The target is the peptidase C39 domain of HlyB, the alpha-hemolysin translocation ATP-binding protein of Escherichia coli.

Target sequence: SCHKIDYGLYALEILAQYHNVSVNPEEIKHRFDTDGTGLGLTSWLLAAKSLELKVKQVKKTIDRLNFIFLPALVWREDGRHFILTKISKEVNRYLIFDLEQRNPRVLEQSEFEALYQGHIILI

Starting nanobody, numbered sequentially along its chain: DVQLVESGGGLVQAGGSLRLSCAASGFTGYTFYDYWGRQAPGKGREWVSGIPVAIGDPAYASSVKGRFTISRDNAKNTLYLQMNNLKPEDTALYYCAKLVVGPPSEDYWGQGTQVTVSS

Structure prediction before any mutation:
Amino acid sequence: SCHKIDYGLYALEILAQYHNVSVNPEEIKHRFDTDGTGLGLTSWLLAAKSLELKVKQVKKTIDRLNFIFLPALVWREDGRHFILTKISKEVNRYLIFDLEQRNPRVLEQSEFEALYQGHIILI
Amino acid sequence: DVQLVESGGGLVQAGGSLRLSCAASGFTGYTFYDYWGRQAPGKGREWVSGIPVAIGDPAYASSVKGRFTISRDNAKNTLYLQMNNLKPEDTALYYCAKLVVGPPSEDYWGQGTQVTVSS
């Protein structure tokens, strides 16, 4: 395709608002996406910090995700990030917000394992 | 206590219109996403349309795009679904849902309102 949606920026808008921080996406793009290819991990973290959000990228195995605060941004190398909102440990189900389809989805264990690459941003 | 109450369903001829409402009350956590789903008899639940609260950017299932419009009235804490050019395959129990992030994060559903589209 000729256009690639910046799901990182979309996630930043949503997560910042969860923390009562307004985002001007055009200002963020101007300041942090200077080559127009979308926010990379470093630029995303800098953009979030410029909004005074306390963010940290960590590497965690799936069994360690039960101990983190949610919602959190699952970072993917292909840019198809998603927001993890709830883990239902008793039934091994993961409630996510799919940034591409713009809807919530419930993933079973094998589906989540296929998408999760070990990198998550805590906010 | 939290409540989601749908209204506005009914019997309508194909090509007609209905406007569904969903009144929300008792929620103390932060609403992340408001949406409508539907369930036809003997079938699974289908997501229809939703809106991330933060940015007001509605999305639609392909089966309803161009015919349905989701909107919110924040002052009334009410979610709407305007359904135009209804088809018999739109016949279903329509329910609103709210993804709330807080302790705990939960996905809440109403009981639903029946929409029946006759040919």

All structures, and every verdict on how a change affects binding, are computed rather than measured.

## Mutant 1

What do Y30R, A54P and L99G do to the starting binder?

Result: A predicted loss. Binder Tyr30 originally rests against target Tyr18, Ala54 against Gln17, and Leu99 against Thr85 and Leu95. The mutant cannot be placed reliably on the target. Removing the leucine side chain may cost hydrophobic contact, but no change is isolated.

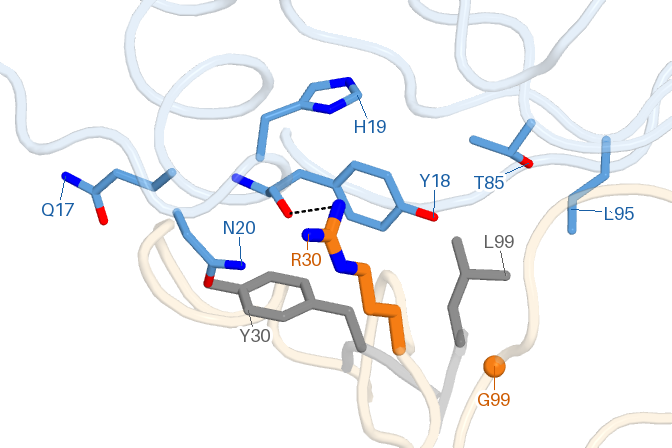
Y30R and L99G near target Tyr18, Thr85 and Leu95, with old side chains gray, new ones orange and target residues blue. Dashes in these pictures mark polar contacts in a single prediction; the text follows the consensus of the predictions, so the two can differ.

## Mutant 2

How does Y30R fare alone?

Result: Predicted affinity is far higher, and this becomes the incumbent, the design later mutants build on. Arginine lies against target Tyr18, as tyrosine did. Binder Phe32 gains contact with target Tyr18 and Thr85, and binder Ile55 with target Ile14. This packing may outweigh a lost salt bridge to target Lys86.

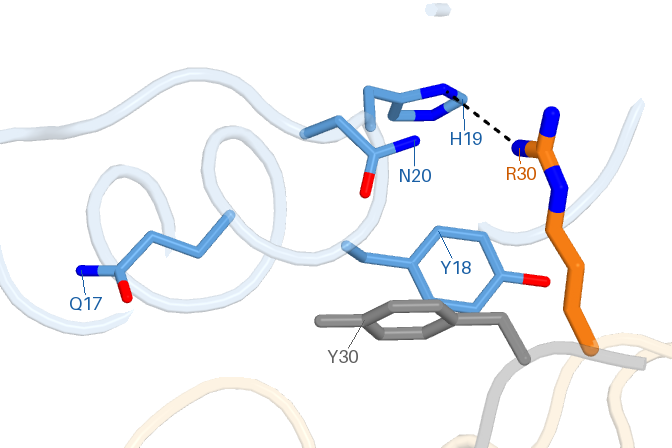
Y30R beside target Gln17, Tyr18, His19 and Asn20.

## Mutant 3

What happens with P52I and G102R?

Result: A predicted gain, and both are kept. Binder Pro52 only grazed the target, whereas isoleucine meets its hydrophobic Ile14 and Phe97. Binder Arg102 trades glycine's backbone hydrogen bonds with target Thr85 and Lys86 for packing against Leu70 and a hydrogen bond to its backbone. Either change could be responsible.

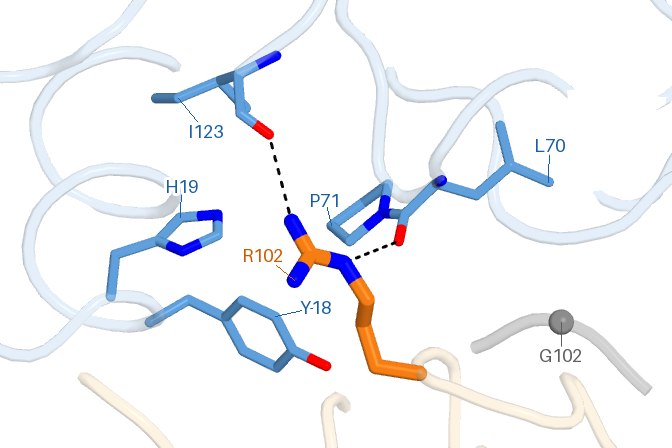
G102R near target Leu70 and Pro71, with the old binder overlaid on the new pose.

## Mutant 4

How do two aromatics, R102W and D107Y, affect binding?

Result: The predicted loss is large. Binder Trp102 leans on target Phe69, giving up arginine's hydrogen bond to Leu70. Binder Tyr107 reaches target Leu95 and Pro104, where aspartate made little contact. The new packing apparently cannot make up for what is lost.

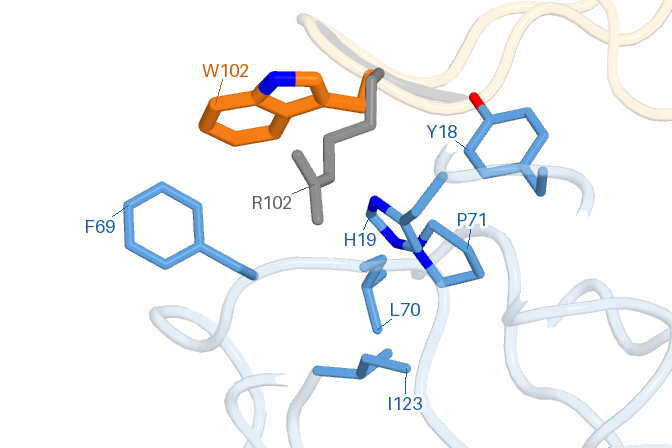
R102W near target Phe69, Leu70 and Pro71.

## Mutant 5

What does P58T do in CDR2?

Result: Predicted affinity is higher, and Thr58 joins the incumbent. Its backbone hydrogen-bonds to target Arg102, which proline scarcely reached. Freeing the backbone from proline's ring may help the loop settle, so the bond itself need not be the cause.

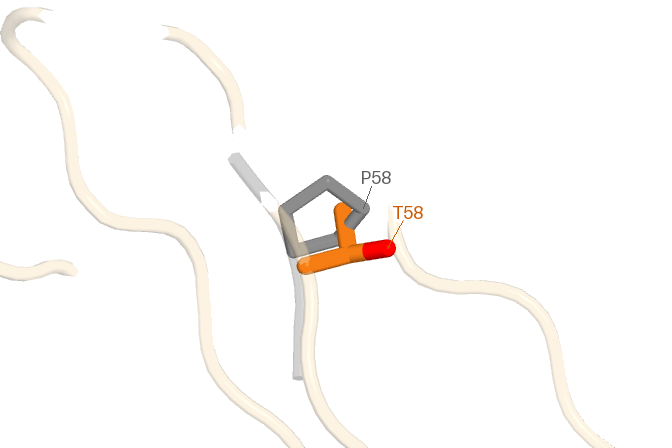
P58T, with no target residue close enough to draw.

## Mutant 6

What follows from three smaller residues, R30G, F32L and A54G?

Result: A slight predicted gain carries all three forward. Binder Arg30 had come to hydrogen-bond with target Gln17, Tyr18 and Asn20, and binder Ala54 lay against Gln17 and Tyr18; the glycines hardly engage there. Binder Leu32 keeps phenylalanine's contacts with target Ile14, Ile83 and Phe97, but not Tyr18. These losses do not explain the gain, though added packing by binder Asp57 and Leu99 may contribute.

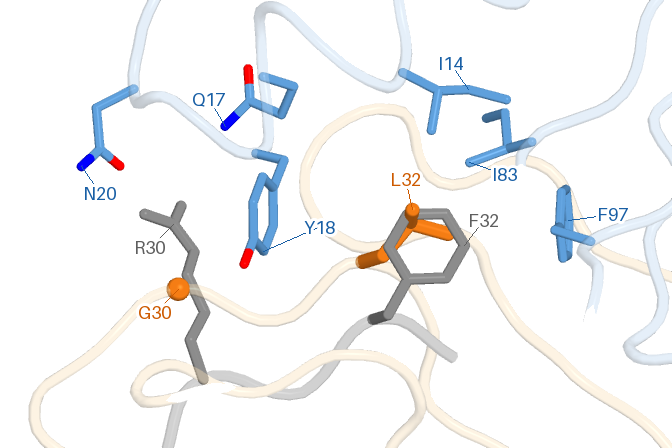
F32L and R30G near target Ile14, Tyr18, Ile83 and Phe97.

## Mutant 7

What about two glutamines, G30Q and D107Q?

Result: Predicted affinity is lower. Binder Gln30 engages target Tyr18 no more than glycine does. Binder Gln107 touches target Leu95 but, being neutral, loses the salt bridge that aspartate now makes with target Lys86, a plausible cost.

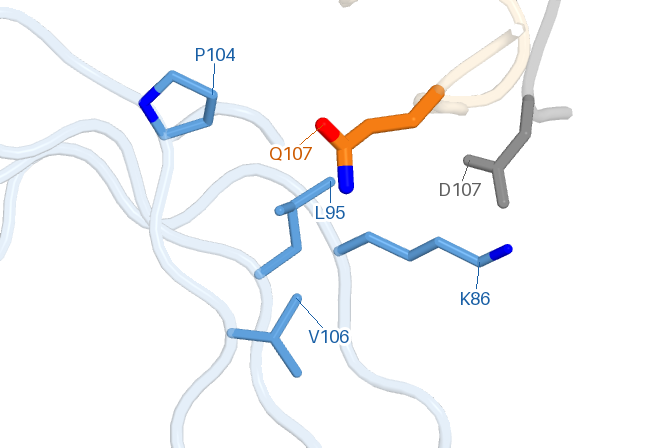
D107Q near target Lys86 and Leu95.

## Mutant 8

What if T58P restores the proline?

Result: A large predicted loss. The backbone hydrogen bond to target Arg102 survives, so it cannot explain threonine's advantage. Binder Leu32, Asp57 and Leu99 lose packing against target Ile83, Tyr10 and Thr85 respectively, suggesting that proline alters how the binder sits.

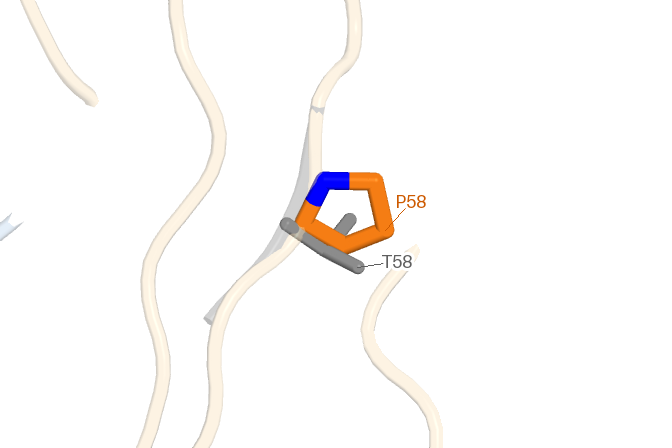
T58P, with no target residue within drawing range.

## Mutant 9

How does the binder respond to A59E and R102L?

Result: Predicted affinity is much lower, and no trustworthy pose emerges. In the incumbent, Ala59 sits against target Arg102, while the binder's own Arg102 now rests on target Tyr18 and hydrogen-bonds to His19. Leucine's side chain cannot make that bond, and glutamate may crowd the alanine's site, but both explanations are conjecture.

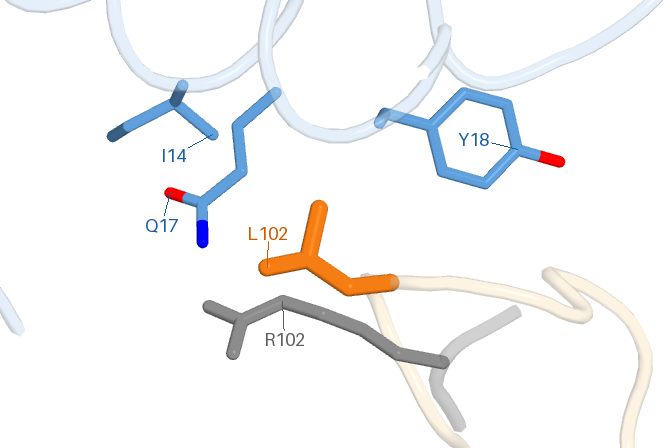
R102L with target Ile14, Gln17 and Tyr18, the old binder overlaid on the new pose.

## Mutant 10

What comes of combining Y33W, I52L and R102Y?

Result: A large predicted loss, with no dependable model of the new contacts. Binder Tyr33 normally lies across target Phe97, Arg102 and Pro104 and hydrogen-bonds to that arginine's backbone. Tryptophan may fit poorly there, but replacing binder Ile52 or Arg102 could matter as much.

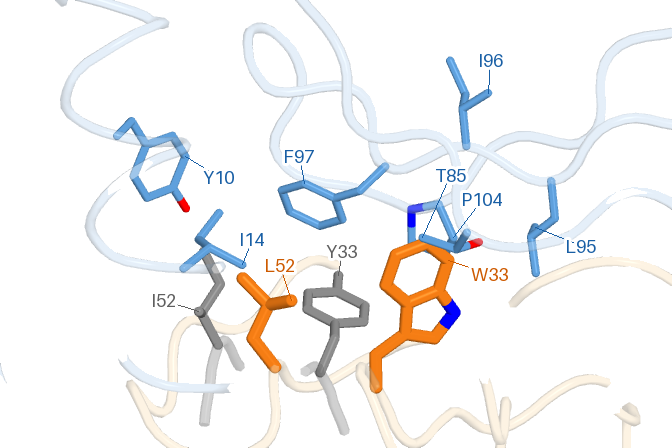
Y33W and I52L near target Tyr10, Ile14, Phe97 and Pro104.

## Mutant 11

What does L32F do by itself?

Result: Predicted affinity is lower. Binder Phe32 keeps target Ile14 and Phe97 but contacts Tyr18 and Thr85 instead of Ile83, while binder Leu99 loses target Thr85. The smaller, branched leucine seems to suit this hydrophobic patch better.

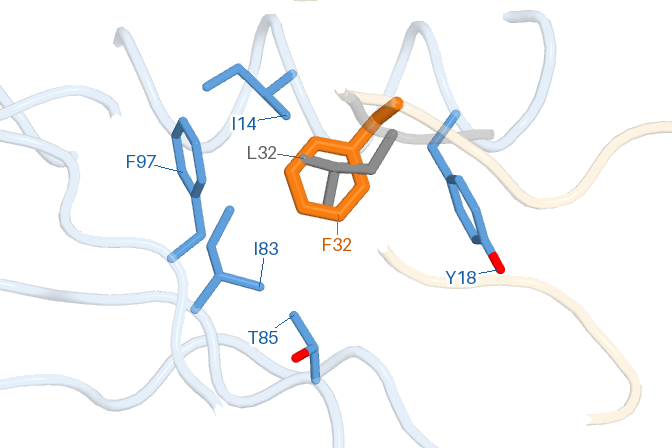
L32F among target Ile14, Tyr18, Ile83, Thr85 and Phe97.

## Mutant 12

And if L32F comes with P104D and S105G?

Result: Again a predicted loss. Binder Phe32 makes the same exchange of contacts. Binder Pro104 and Ser105 were marginal to the interface; Asp104 finds no lasting partner, while the Gly105 backbone hydrogen-bonds to target Lys86. Together they do not rescue the phenylalanine.

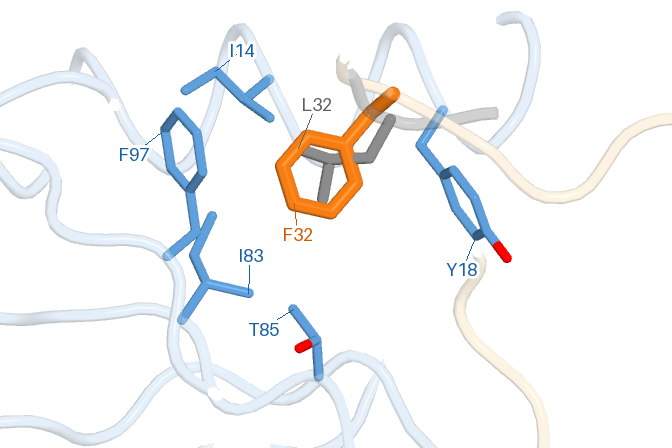
L32F in this combination, near target Ile14, Ile83 and Phe97.

## Mutant 13

Where do G30R, G54P and T58P lead?

Result: To a large predicted loss. Unlike the glycines, binder Arg30 and Pro54 both pack against target Tyr18. However, binder Pro58 loses the hydrogen bond to target Arg102, and binder Leu32 leaves target Ile14, Ile83 and Phe97. Given mutant 8, T58P could suffice to explain the drop.

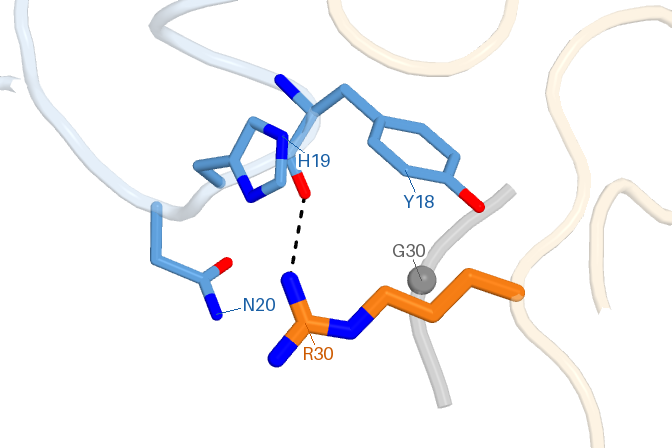
G30R beside target Tyr18, His19 and Asn20.

## Mutant 14

What is the effect of V53L with I55K?

Result: Predicted affinity is about level, so the incumbent stays. Binder residue 53 only brushes target Gln17 either way. Binder Lys55 forms a salt bridge with target Glu13 and swaps isoleucine's Ile14 contact for Tyr10. Binder residues 57 to 59 lose contacts with target Arg102, perhaps cancelling any benefit.

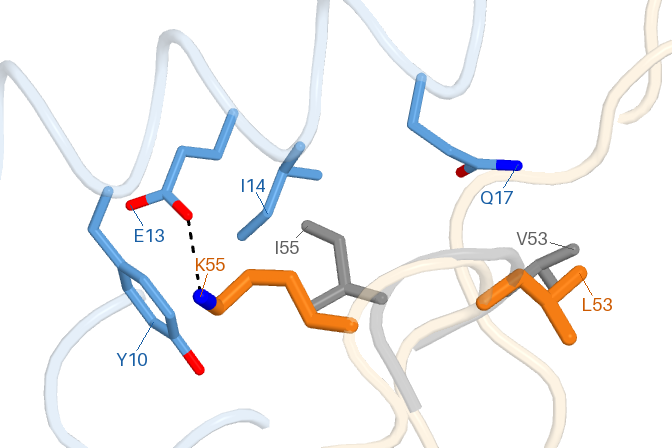
I55K and V53L near target Tyr10, Glu13, Ile14 and Gln17.

## Mutant 15

How do I52L, G54A and R102G fare together?

Result: Predicted affinity falls sharply. Binder Leu52 keeps isoleucine's partners, target Tyr10, Ile14 and Phe97, and binder Ala54 adds packing against target Gln17. Binder Gly102 hydrogen-bonds through its backbone to target Tyr18 but lacks arginine's packing and bond to His19. That may be the cost, along with binder Leu32 losing target Ile83 and Phe97.

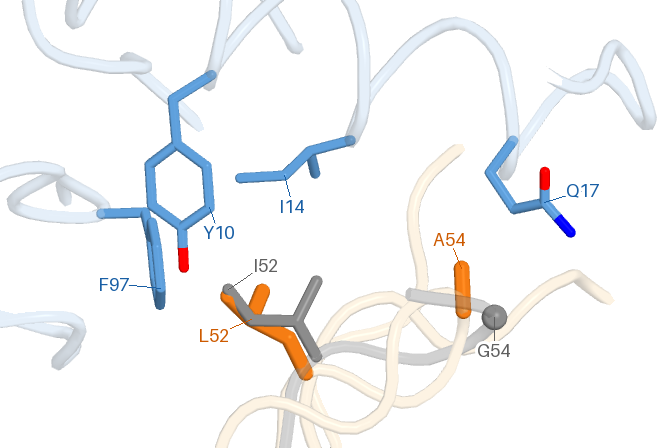
I52L and G54A near target Tyr10, Ile14, Gln17 and Phe97.

## Mutant 16

What does I55L do?

Result: Predicted affinity is essentially unchanged, and Ile55 stays. Leucine keeps target Glu13 and Ile14 and adds Tyr10 and Gln17, but binder Asp57 loses its salt bridge to target Arg102, possibly an even trade.

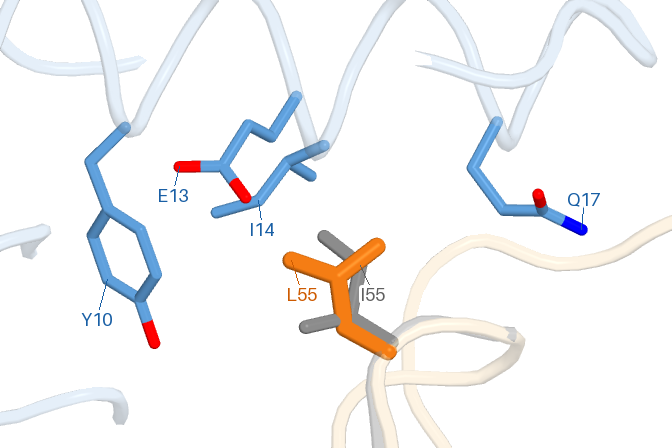
I55L against target Tyr10, Glu13, Ile14 and Gln17.

## Which design comes out best?

Mutant 6 does, with far higher predicted affinity than the start and a confidently modelled interface. It carries Y30G, F32L, P52I, A54G, P58T and G102R.

Final sequence: DVQLVESGGGLVQAGGSLRLSCAASGFTGGTLYDYWGRQAPGKGREWVSGIIVGIGDTAYASSVKGRFTISRDNAKNTLYLQMNNLKPEDTALYYCAKLVVRPPSEDYWGQGTQVTVSS

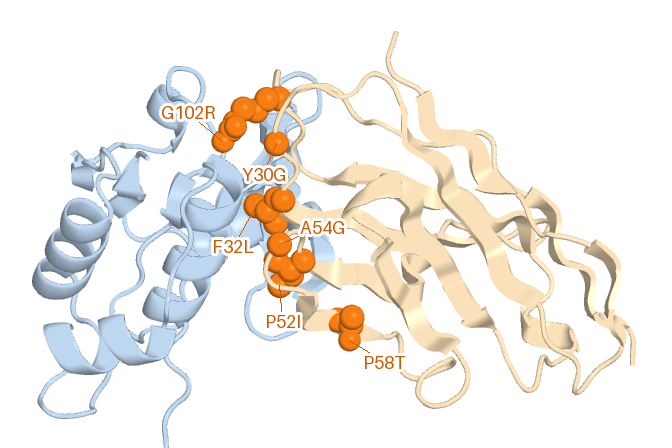
The final complex, with the target pale blue, the binder pale orange and side chains that differ from the start as orange spheres.

## What does this target want from a binder?

The predictions favor branched hydrophobic side chains at binder positions 32 and 52, covering target Ile14 and Phe97, with Leu32 also reaching Ile83. Binder Tyr33, Tyr35 and Trp47 surround target Pro104, while binder Leu99 and Val100 cover target Thr85.

Polar contacts complete the favored interface: binder Asp57 and the Thr58 backbone with target Arg102, binder Arg102 with target His19, and binder Asp107 with target Lys86. Glycine serves at binder positions 30 and 54 alongside Leu32, and position 55 accepts isoleucine or leucine.

The clearest things to avoid are proline at binder position 58 and phenylalanine at 32, each a predicted loss on its own. Every mutant replacing binder Arg102 also shows a large predicted loss, though always alongside other changes.